Designing a nanobody against a SpaA pilin-related protein

The surface this nanobody covers on its target, a SpaA isopeptide-forming pilin-related protein from Prolixibacteraceae, is made of beta strands and their neighbouring loops. It mixes hydrophobic, polar and charged side chains. None of these binders has been made or tested, so every structure and binding effect is a prediction.

The target sequence: MKRFNLIAVLTLVLSIWSCTDEEYVKPAPQLQIAVISKYLTPIDGANVTLYNTENDLLMKTDPISTLQTDQAGQALFENLEEQRYFFYVEKDGLDNTSDVAATKNAIETGQRFEVVVKIATPIEY

The starting nanobody: QVQLVESGGGLVQAGGSLRLSCAASGSRSWIPAMGWYRQAPGKQRELVAAILSNGEIQYADSVKGRFTLSRDNAKNTVYLQMNSLKPEDTAVYYCNVLAGTQYWGQGTQVTVSS

Computed backbone of the complex, before any changes:
Amino acid sequence: MKRFNLIAVLTLVLSIWSCTDEEYVKPAPQLQIAVISKYLTPIDGANVTLYNTENDLLMKTDPISTLQTDQAGQALFENLEEQRYFFYVEKDGLDNTSDVAATKNAIETGQRFEVVVKIATPIEY
Amino acid sequence: QVQLVESGGGLVQAGGSLRLSCAASGSRSWIPAMGWYRQAPGKQRELVAAILSNGEIQYADSVKGRFTLSRDNAKNTVYLQMNSLKPEDTAVYYCNVLAGTQYWGQGTQVTVSS
């Protein structure tokens, strides 16, 4: 019995099946933070530190990473998880204690979340 | 490379209304903030109103309740509705867009006569 054509067809079918899933890969969540003054000017060189939880932010424990904003006042965090993120932003004695310090919701795969953060004179408790 | 197209200025009597618009075009950079500044003769440029990409709006105290800022995100356009205009609102109004850096419009004259 000549089964060569069956083996060749099976090999071709397997090759076709293996190529379809590689055309669509969503990137991991990204968080882009723009840092501005109270006059809406971009802040170059601000330190942006991410935390997993509000408690870690408040205590400044177990930071995920720190980036500095560029000349546009922006920092981009890549390869994140699907969760809420908390952040501390500071430069030259100004910080974000009087403004936003977290994503509103969990960030999602395939999306770049964009947050504007103002820095000003720190708030004490 | 952001280009700004301003319109809507002019001469109006006190108590009147004007609507300014500013459309930002060019680079597809994220625009964290857009708004309006003004400068009267002999005075420094001051913030009038600005809207952040999250929808937060700030107004100068002198215009609260009279001016309303809105943004059409699909068109990257801001509108400043100016009601109950006063002679002290007379100034050159500048569109301001934060997109990598601050971009400024040419300015549009608003004149409020008594």
């Amino acid at each position: 019995m000549k089964r060569f054509n069956l083996i060749a067809v099976l090999t071709l079918v397997l090759s076709i099946w293996s190529c379809t899933d590689e055309e669509y890969v969503k990137p991991a969540p990204q968080l882009q933070i723009a840092v501005i003054s109270k006059y809406l000017t971009p802040i170059d060189g601000a330190n942006v530190t991410l935390y997993n939880t509000e408690n870690d932010l408040l205590m400044k424990t177990d930071p995920i990473s720190t980036l500095q904003t560029d000349q546009a006042g922006q920092a981009l965090f890549e390869n994140l998880e699907e969760q809420r993120y908390f952040f501390y932003v500071e430069k030259d004695g100004l910080d974000n204690t009087s403004d936003v310090a977290a994503t509103k919701n969990a960030i999602e795969t395939g999306q770049r979340f964009e947050v504007v953060v103002k820095i000003a004179t720190p708030i004490e408790y | 490379q952001v280009q700004l197209v301003e319109s809507g200025g002019g001469l109006v009597q006190a108590g009147g209304s004007l609507r300014l618009s500013c459309a930002a075009s060019g680079s597809r950079s994220w625009i964290p903030a857009m708004g309006w500044y003004r400068q009267a003769p002999g005075k420094q440029r001051e913030l009038v109103a600005a809207i952040l990409s999250n929808g937060e709006i700030q107004y100068a105290d002198s215009v609260k309740g009279r001016f309303t800022l809105s943004r059409d995100n699909a068109k990257n356009t801001v509108y400043l509705q100016m009601n109950s205009l006063k002679p002290e609102d007379t100034a050159v109004y500048y569109c301001n867009v934060l997109a990598g850096t601050q971009y400024w419009g040419q300015g549009t004259q608003v004149t409020v006569s008594s």

Residues are numbered sequentially along each chain, not by an antibody scheme. Every replacement is in the binder, and each design is compared with the parent sequence, the best one so far.

What does Glu56→Lys do in CDR2, the second binding loop? It scores below the parent sequence. The replacement turns a negative charge positive, but neither this design nor the starting nanobody has a reliable placement on the target, so no contact explains the loss.

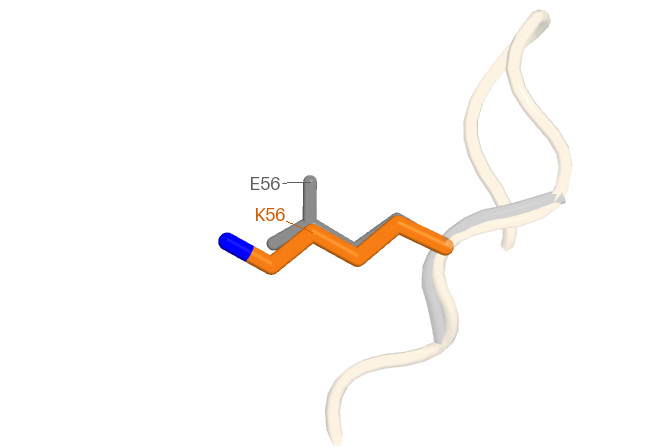
Glu56→Lys, with the old side chain gray and the new one orange; target residues, blue in close-ups, are too distant to appear here. The close-ups each come from a single predicted structure, whose polar contacts are dashed; the text goes by what most predictions agree on, which may be fewer bonds.

How does Trp30→Leu fare in CDR1? It is a predicted loss. Leucine keeps the position hydrophobic while giving up the broad aromatic ring, and how the binder sits remains uncertain.

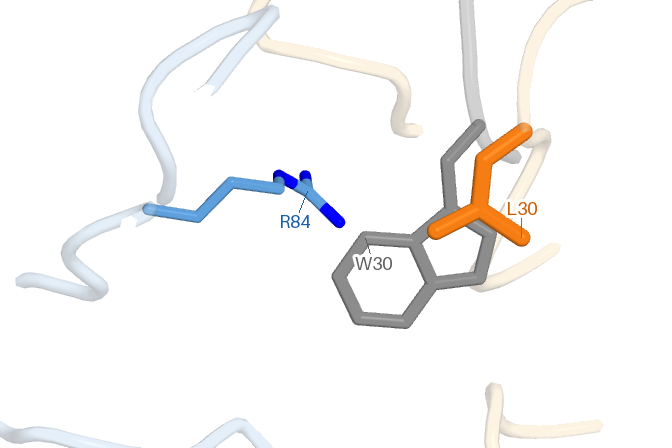
Trp30→Leu, shown with target Arg84.

Does Ala50→Asp help in CDR2? It is predicted to be deleterious. A charge can be costly where a small nonpolar group used to sit, though without a trustworthy complex that is only a guess.

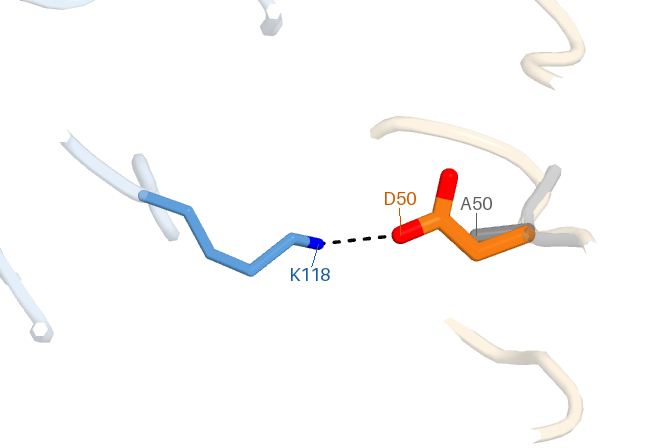
Ala50→Asp, shown with target Lys118.

What about Leu98→Asp/Gly100→Arg in CDR3? The pair is predicted to diminish binding. Opposite charges enter the loop together, and their effects cannot be separated or traced to contacts.

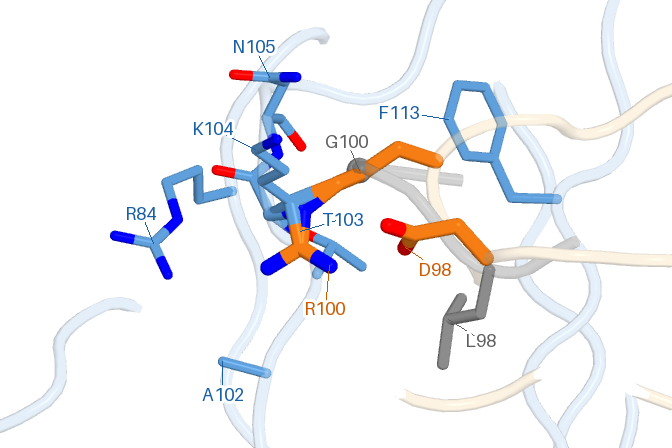
Leu98→Asp/Gly100→Arg, with target residues including Arg84, Lys104 and Phe113.

Can Trp30→Val/Gly100→Leu improve the design? It scores below the parent sequence. CDR1 loses hydrophobic bulk while CDR3 gains some, and the binder still has no dependable orientation.

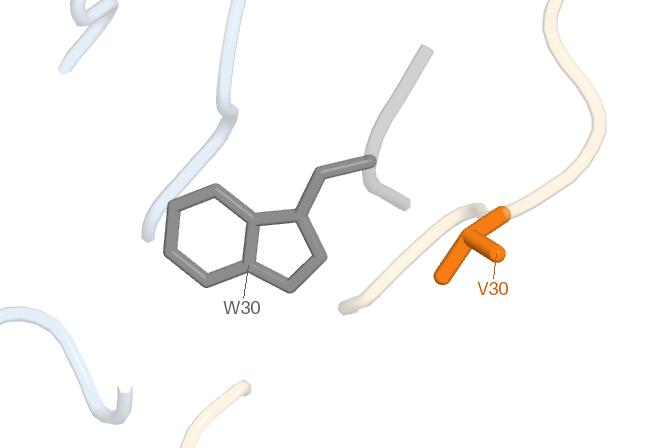
Trp30→Val, with no target residue near enough to draw.

What happens with Trp30→Asp/Gly100→Val? The result is a predicted loss. A small acid replaces the aromatic ring and a branched residue replaces flexible glycine, but where either meets the target is unclear.

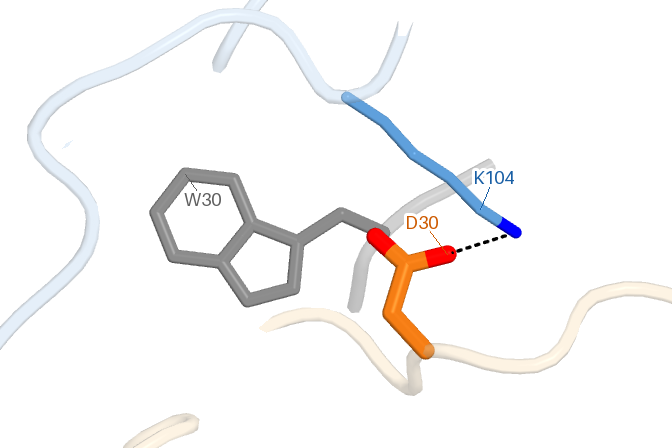
Trp30→Asp, shown with target Lys104.

Is Trp30→His useful? It is predicted to be deleterious. Histidine retains a ring, though a smaller and more polar one, and the modelled complex remains too uncertain to interpret.

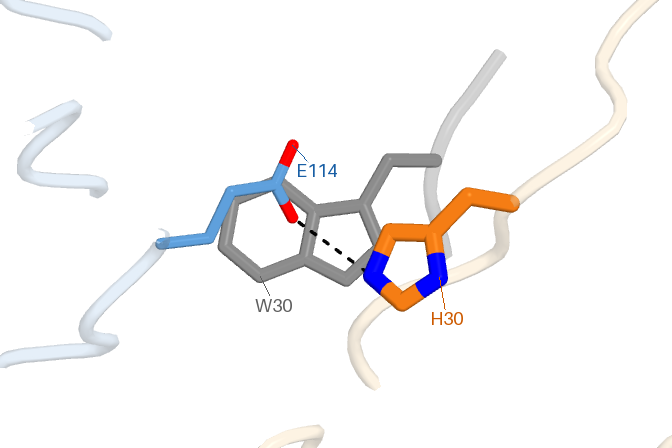
Trp30→His, shown with target Glu114.

How does Trp30→Met/Leu52→Ile compare? It scores below the parent sequence. Both positions change shape while staying hydrophobic, and there are no reliable contacts to show which matters.

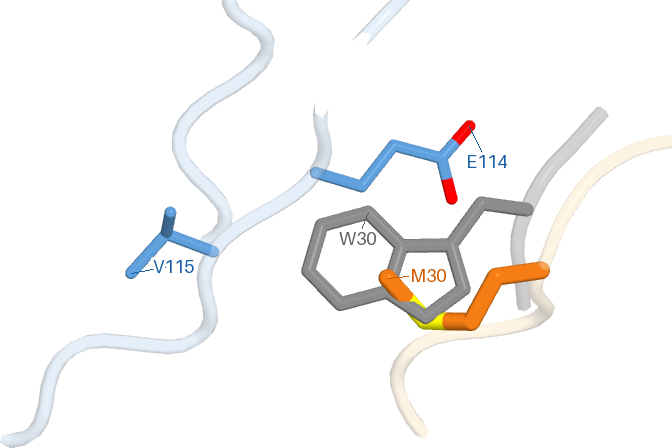
Trp30→Met, shown with target Glu114 and Val115.

What comes of Trp30→Ser/Pro32→Met? It is predicted to diminish binding. CDR1 gives up both a large ring and proline's backbone constraint, without settling into a clear position on the target.

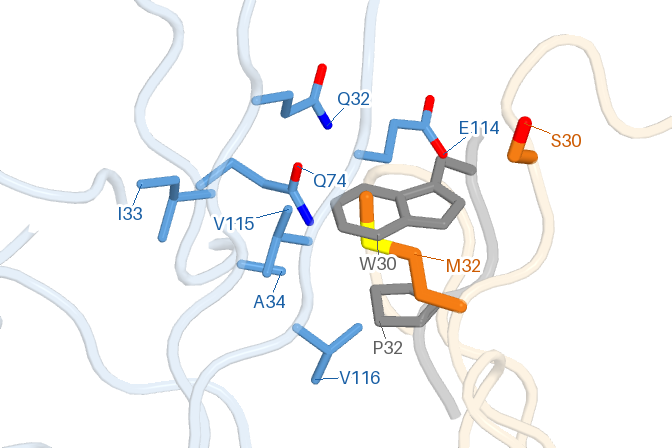
Trp30→Ser/Pro32→Met, with target residues including Gln32, Ala34, Glu114 and Val116.

Does Gln58→Val/Gly100→Arg make a difference? It brings a predicted loss. CDR2 loses a hydrogen-bonding amide as CDR3 gains a positive charge. The docking is unresolved, and either replacement could be responsible.

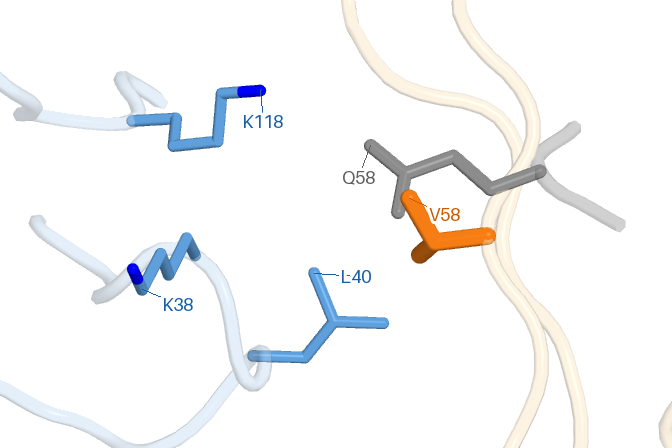
Gln58→Val, shown with target Lys38, Leu40 and Lys118.

Where does Glu56→Asp/Leu98→Tyr land? It scores below the parent sequence. The design shortens an acid in CDR2 and adds an aromatic ring to CDR3, with no credible interface to account for the result.

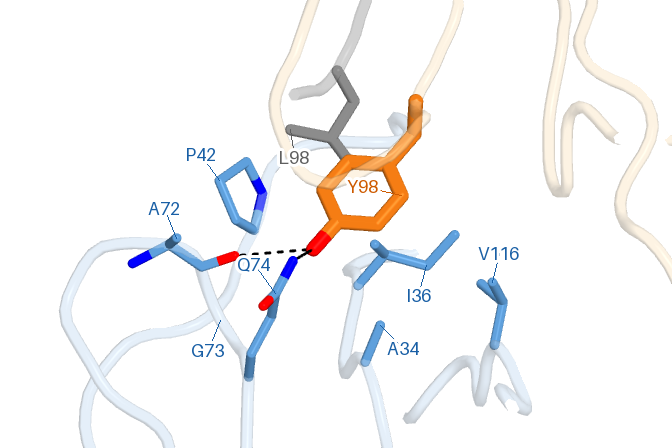
Leu98→Tyr, with target residues including Ile36, Pro42 and Gln74.

What does Pro32→Met do alone? It is predicted to be roughly neutral, and the starting nanobody remains the parent sequence. The binder's placement is still uncertain, but the comparison suggests that Trp30→Ser is the costly part of the earlier Trp30→Ser/Pro32→Met design.

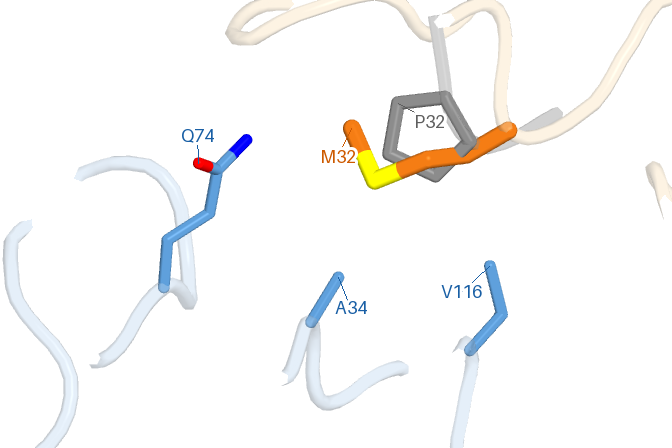
Pro32→Met, shown with target Ala34, Gln74 and Val116.

How does Trp30→Phe/Pro32→Val fare? It gives a large predicted gain and becomes the parent sequence. Where the starting nanobody has no reliable contacts, this design has a defined interface. Binder Phe30 lies against target Gln32, Ala34, Glu114 and Val115, while binder Val32 rests on target Ala34 and Val116.

A flat phenyl ring plausibly suits the shallow surface around the target's small alanine, and valine offers a compact hydrophobic partner beside it. Removing proline may also let the loop adopt a different shape. Neither replacement is tried alone, so the credit belongs to the pair.

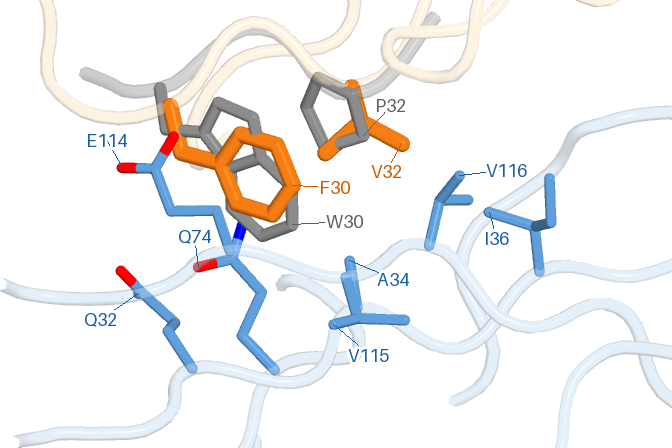
Trp30→Phe/Pro32→Val, with target residues including Gln32, Ala34, Glu114, Val115 and Val116.

What follows from Ser29→Lys/Leu52→His? The design scores far below the parent sequence. In the parent, binder Ser29 only grazes target Glu114, whereas binder Leu52 nestles against target Ile36 and Leu40. After the replacements, the binder can no longer be placed reliably. Putting polar histidine against those hydrophobic side chains is a likely cause, although the long, charged lysine in CDR1 may contribute.

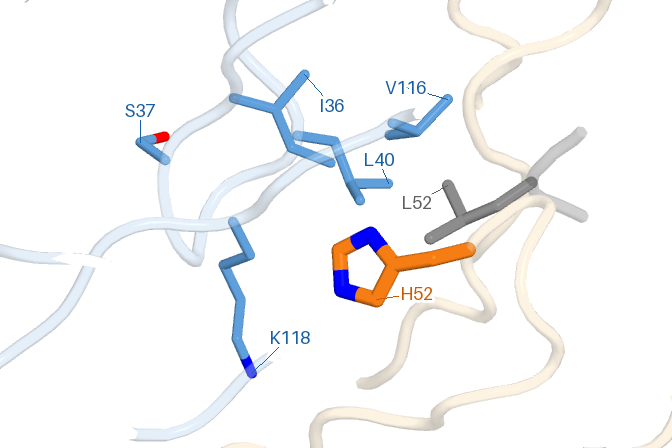
Leu52→His, with target residues including Ile36, Leu40 and Val116.

Does Leu52→Ile/Gln58→Glu suit this surface? It is predicted to diminish binding sharply. Binder Ile52 keeps leucine's contacts with target Ile36 and Leu40 and also reaches Val116. The parent's Gln58 hydrogen-bonds to the backbone of target Lys38 and to target Lys118, and leans on target Leu40. Glu58 exchanges all of that for a salt bridge with Lys118.

Elsewhere, binder Phe30 gains target Val116 but loses target Gln32, binder Ala50 picks up target Leu40, and binder Asn54 leaves target Val116. Glutamate cannot donate a hydrogen bond as glutamine does, and a salt bridge may be poor compensation for the lost contacts. Isoleucine's different branching could also be disturbing the fit, so the cause stays open.

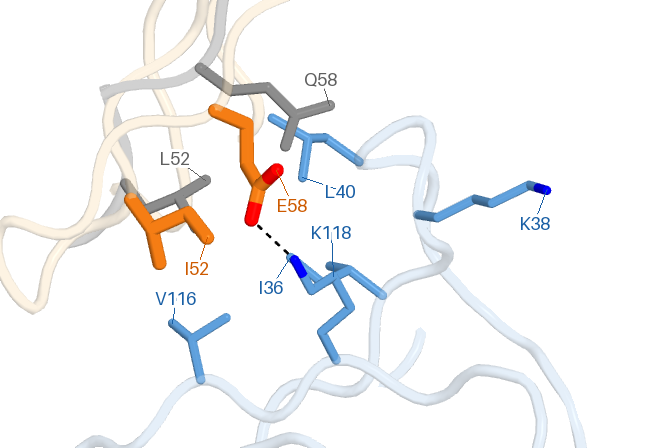
Leu52→Ile/Gln58→Glu, shown with target Ile36, Lys38, Leu40, Val116 and Lys118.

What is the effect of Gly100→Leu? It is a predicted loss. Like the glycine it replaces, binder Leu100 only brushes target Ala72 and Gln74, although the backbone of binder Ala99 gains a hydrogen bond to Gln74. The contacts do not explain the loss; perhaps leucine costs the loop flexibility without finding much to pack against.

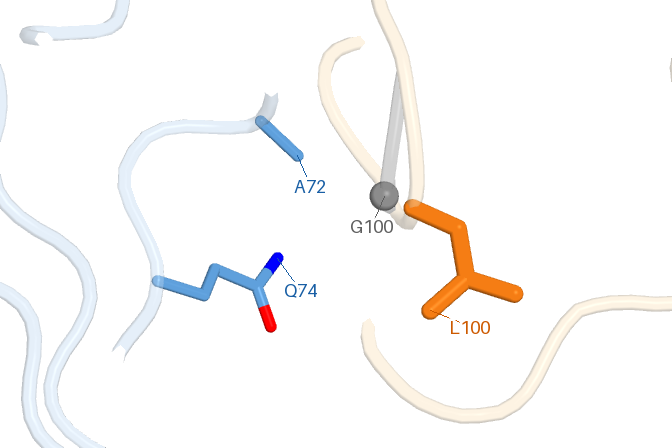
Gly100→Leu, shown with target Ala72 and Gln74.

What is the effect of Gly100→Arg? It is predicted to boost binding greatly, and this design becomes the parent sequence. Where glycine hardly reaches the target, binder Arg100 forms a salt bridge with target Asp70, lies along Ala72 and hydrogen-bonds to Gln74. Arginine's long chain and charged tip appear to match this polar edge in a way leucine cannot.

This replacement is made alone, so the gain is its own. It also appears in earlier losing designs, alongside Leu98→Asp or Gln58→Val. Those partners may mask its benefit, or it may need the remodelled CDR1 to position it.

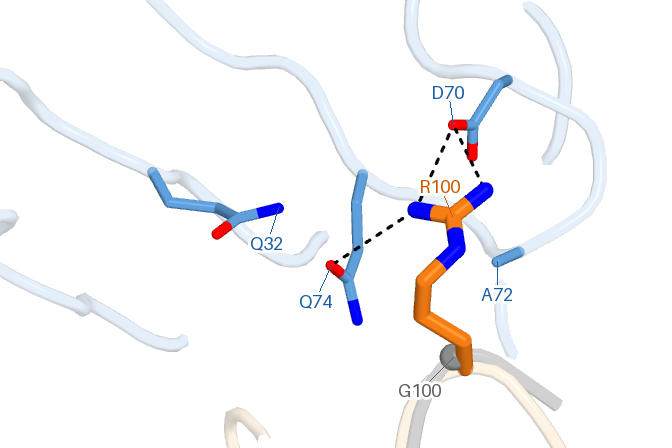
Gly100→Arg, shown with target Gln32, Asp70, Ala72 and Gln74.

How does Leu98→Val compare? It scores below the parent sequence and is not kept. Binder Leu98 makes only glancing contact with target Ile36 and Leu40. Val98 sits against target Pro42 instead, and binder Tyr37 gains a hydrogen bond to the backbone of target Tyr39. These contacts look favorable and leave the predicted loss unexplained.

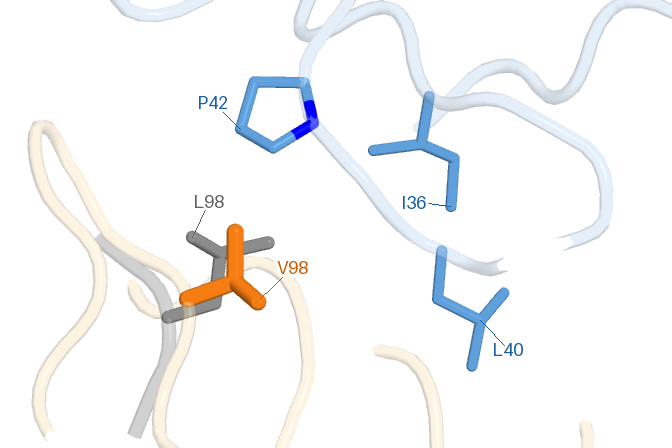
Leu98→Val, shown with target Ile36, Leu40 and Pro42.

The best design overall carries Trp30→Phe/Pro32→Val/Gly100→Arg. It scores far above the starting nanobody, and its interface is predicted with confidence.

Its sequence: QVQLVESGGGLVQAGGSLRLSCAASGSRSFIVAMGWYRQAPGKQRELVAAILSNGEIQYADSVKGRFTLSRDNAKNTVYLQMNSLKPEDTAVYYCNVLARTQYWGQGTQVTVSS

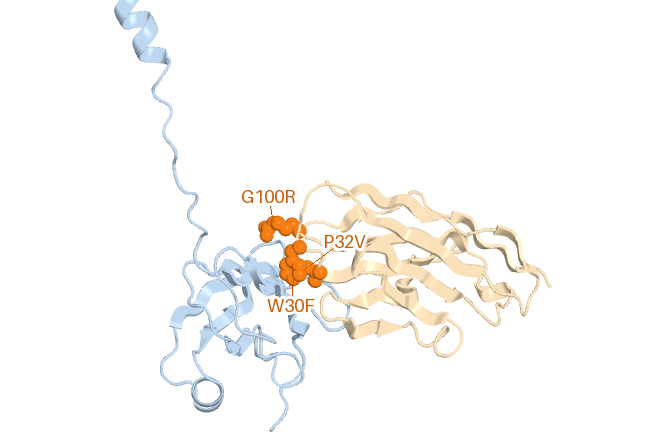
The final complex, with the target pale blue, the binder pale orange and the side chains from Trp30→Phe/Pro32→Val/Gly100→Arg as orange spheres.

The predictions favor a binder that covers this target's hydrophobic strand surface and meets the polar groups around it. In CDR1, that means aromatic Phe30 together with compact Val32, over target Ala34, Val115 and Val116. In CDR3, it means a long, positively charged arginine at position 100, reaching target Asp70 and Gln74.

They also favor keeping CDR2 as it is. Binder Leu52 covers target Ile36 and Leu40, with framework Leu47 joining it on Leu40, and binder Asn54 rests on target Val116. Binder Gln58 supplies a neutral amide for hydrogen bonds to the target's Lys38 backbone and Lys118. Binder Glu56 forms a salt bridge with that same Lys118, despite lying near the like charge of target Asp99.

The predictions disfavor leucine or histidine at binder position 30, aspartate at 50 and lysine at 56, each tried alone in the starting nanobody, as well as valine at 98 and leucine at 100 in the defined interface. Positions 52 and 58 deserve particular caution: the largest predicted losses come from designs that alter one or both, though always as part of a pair of replacements.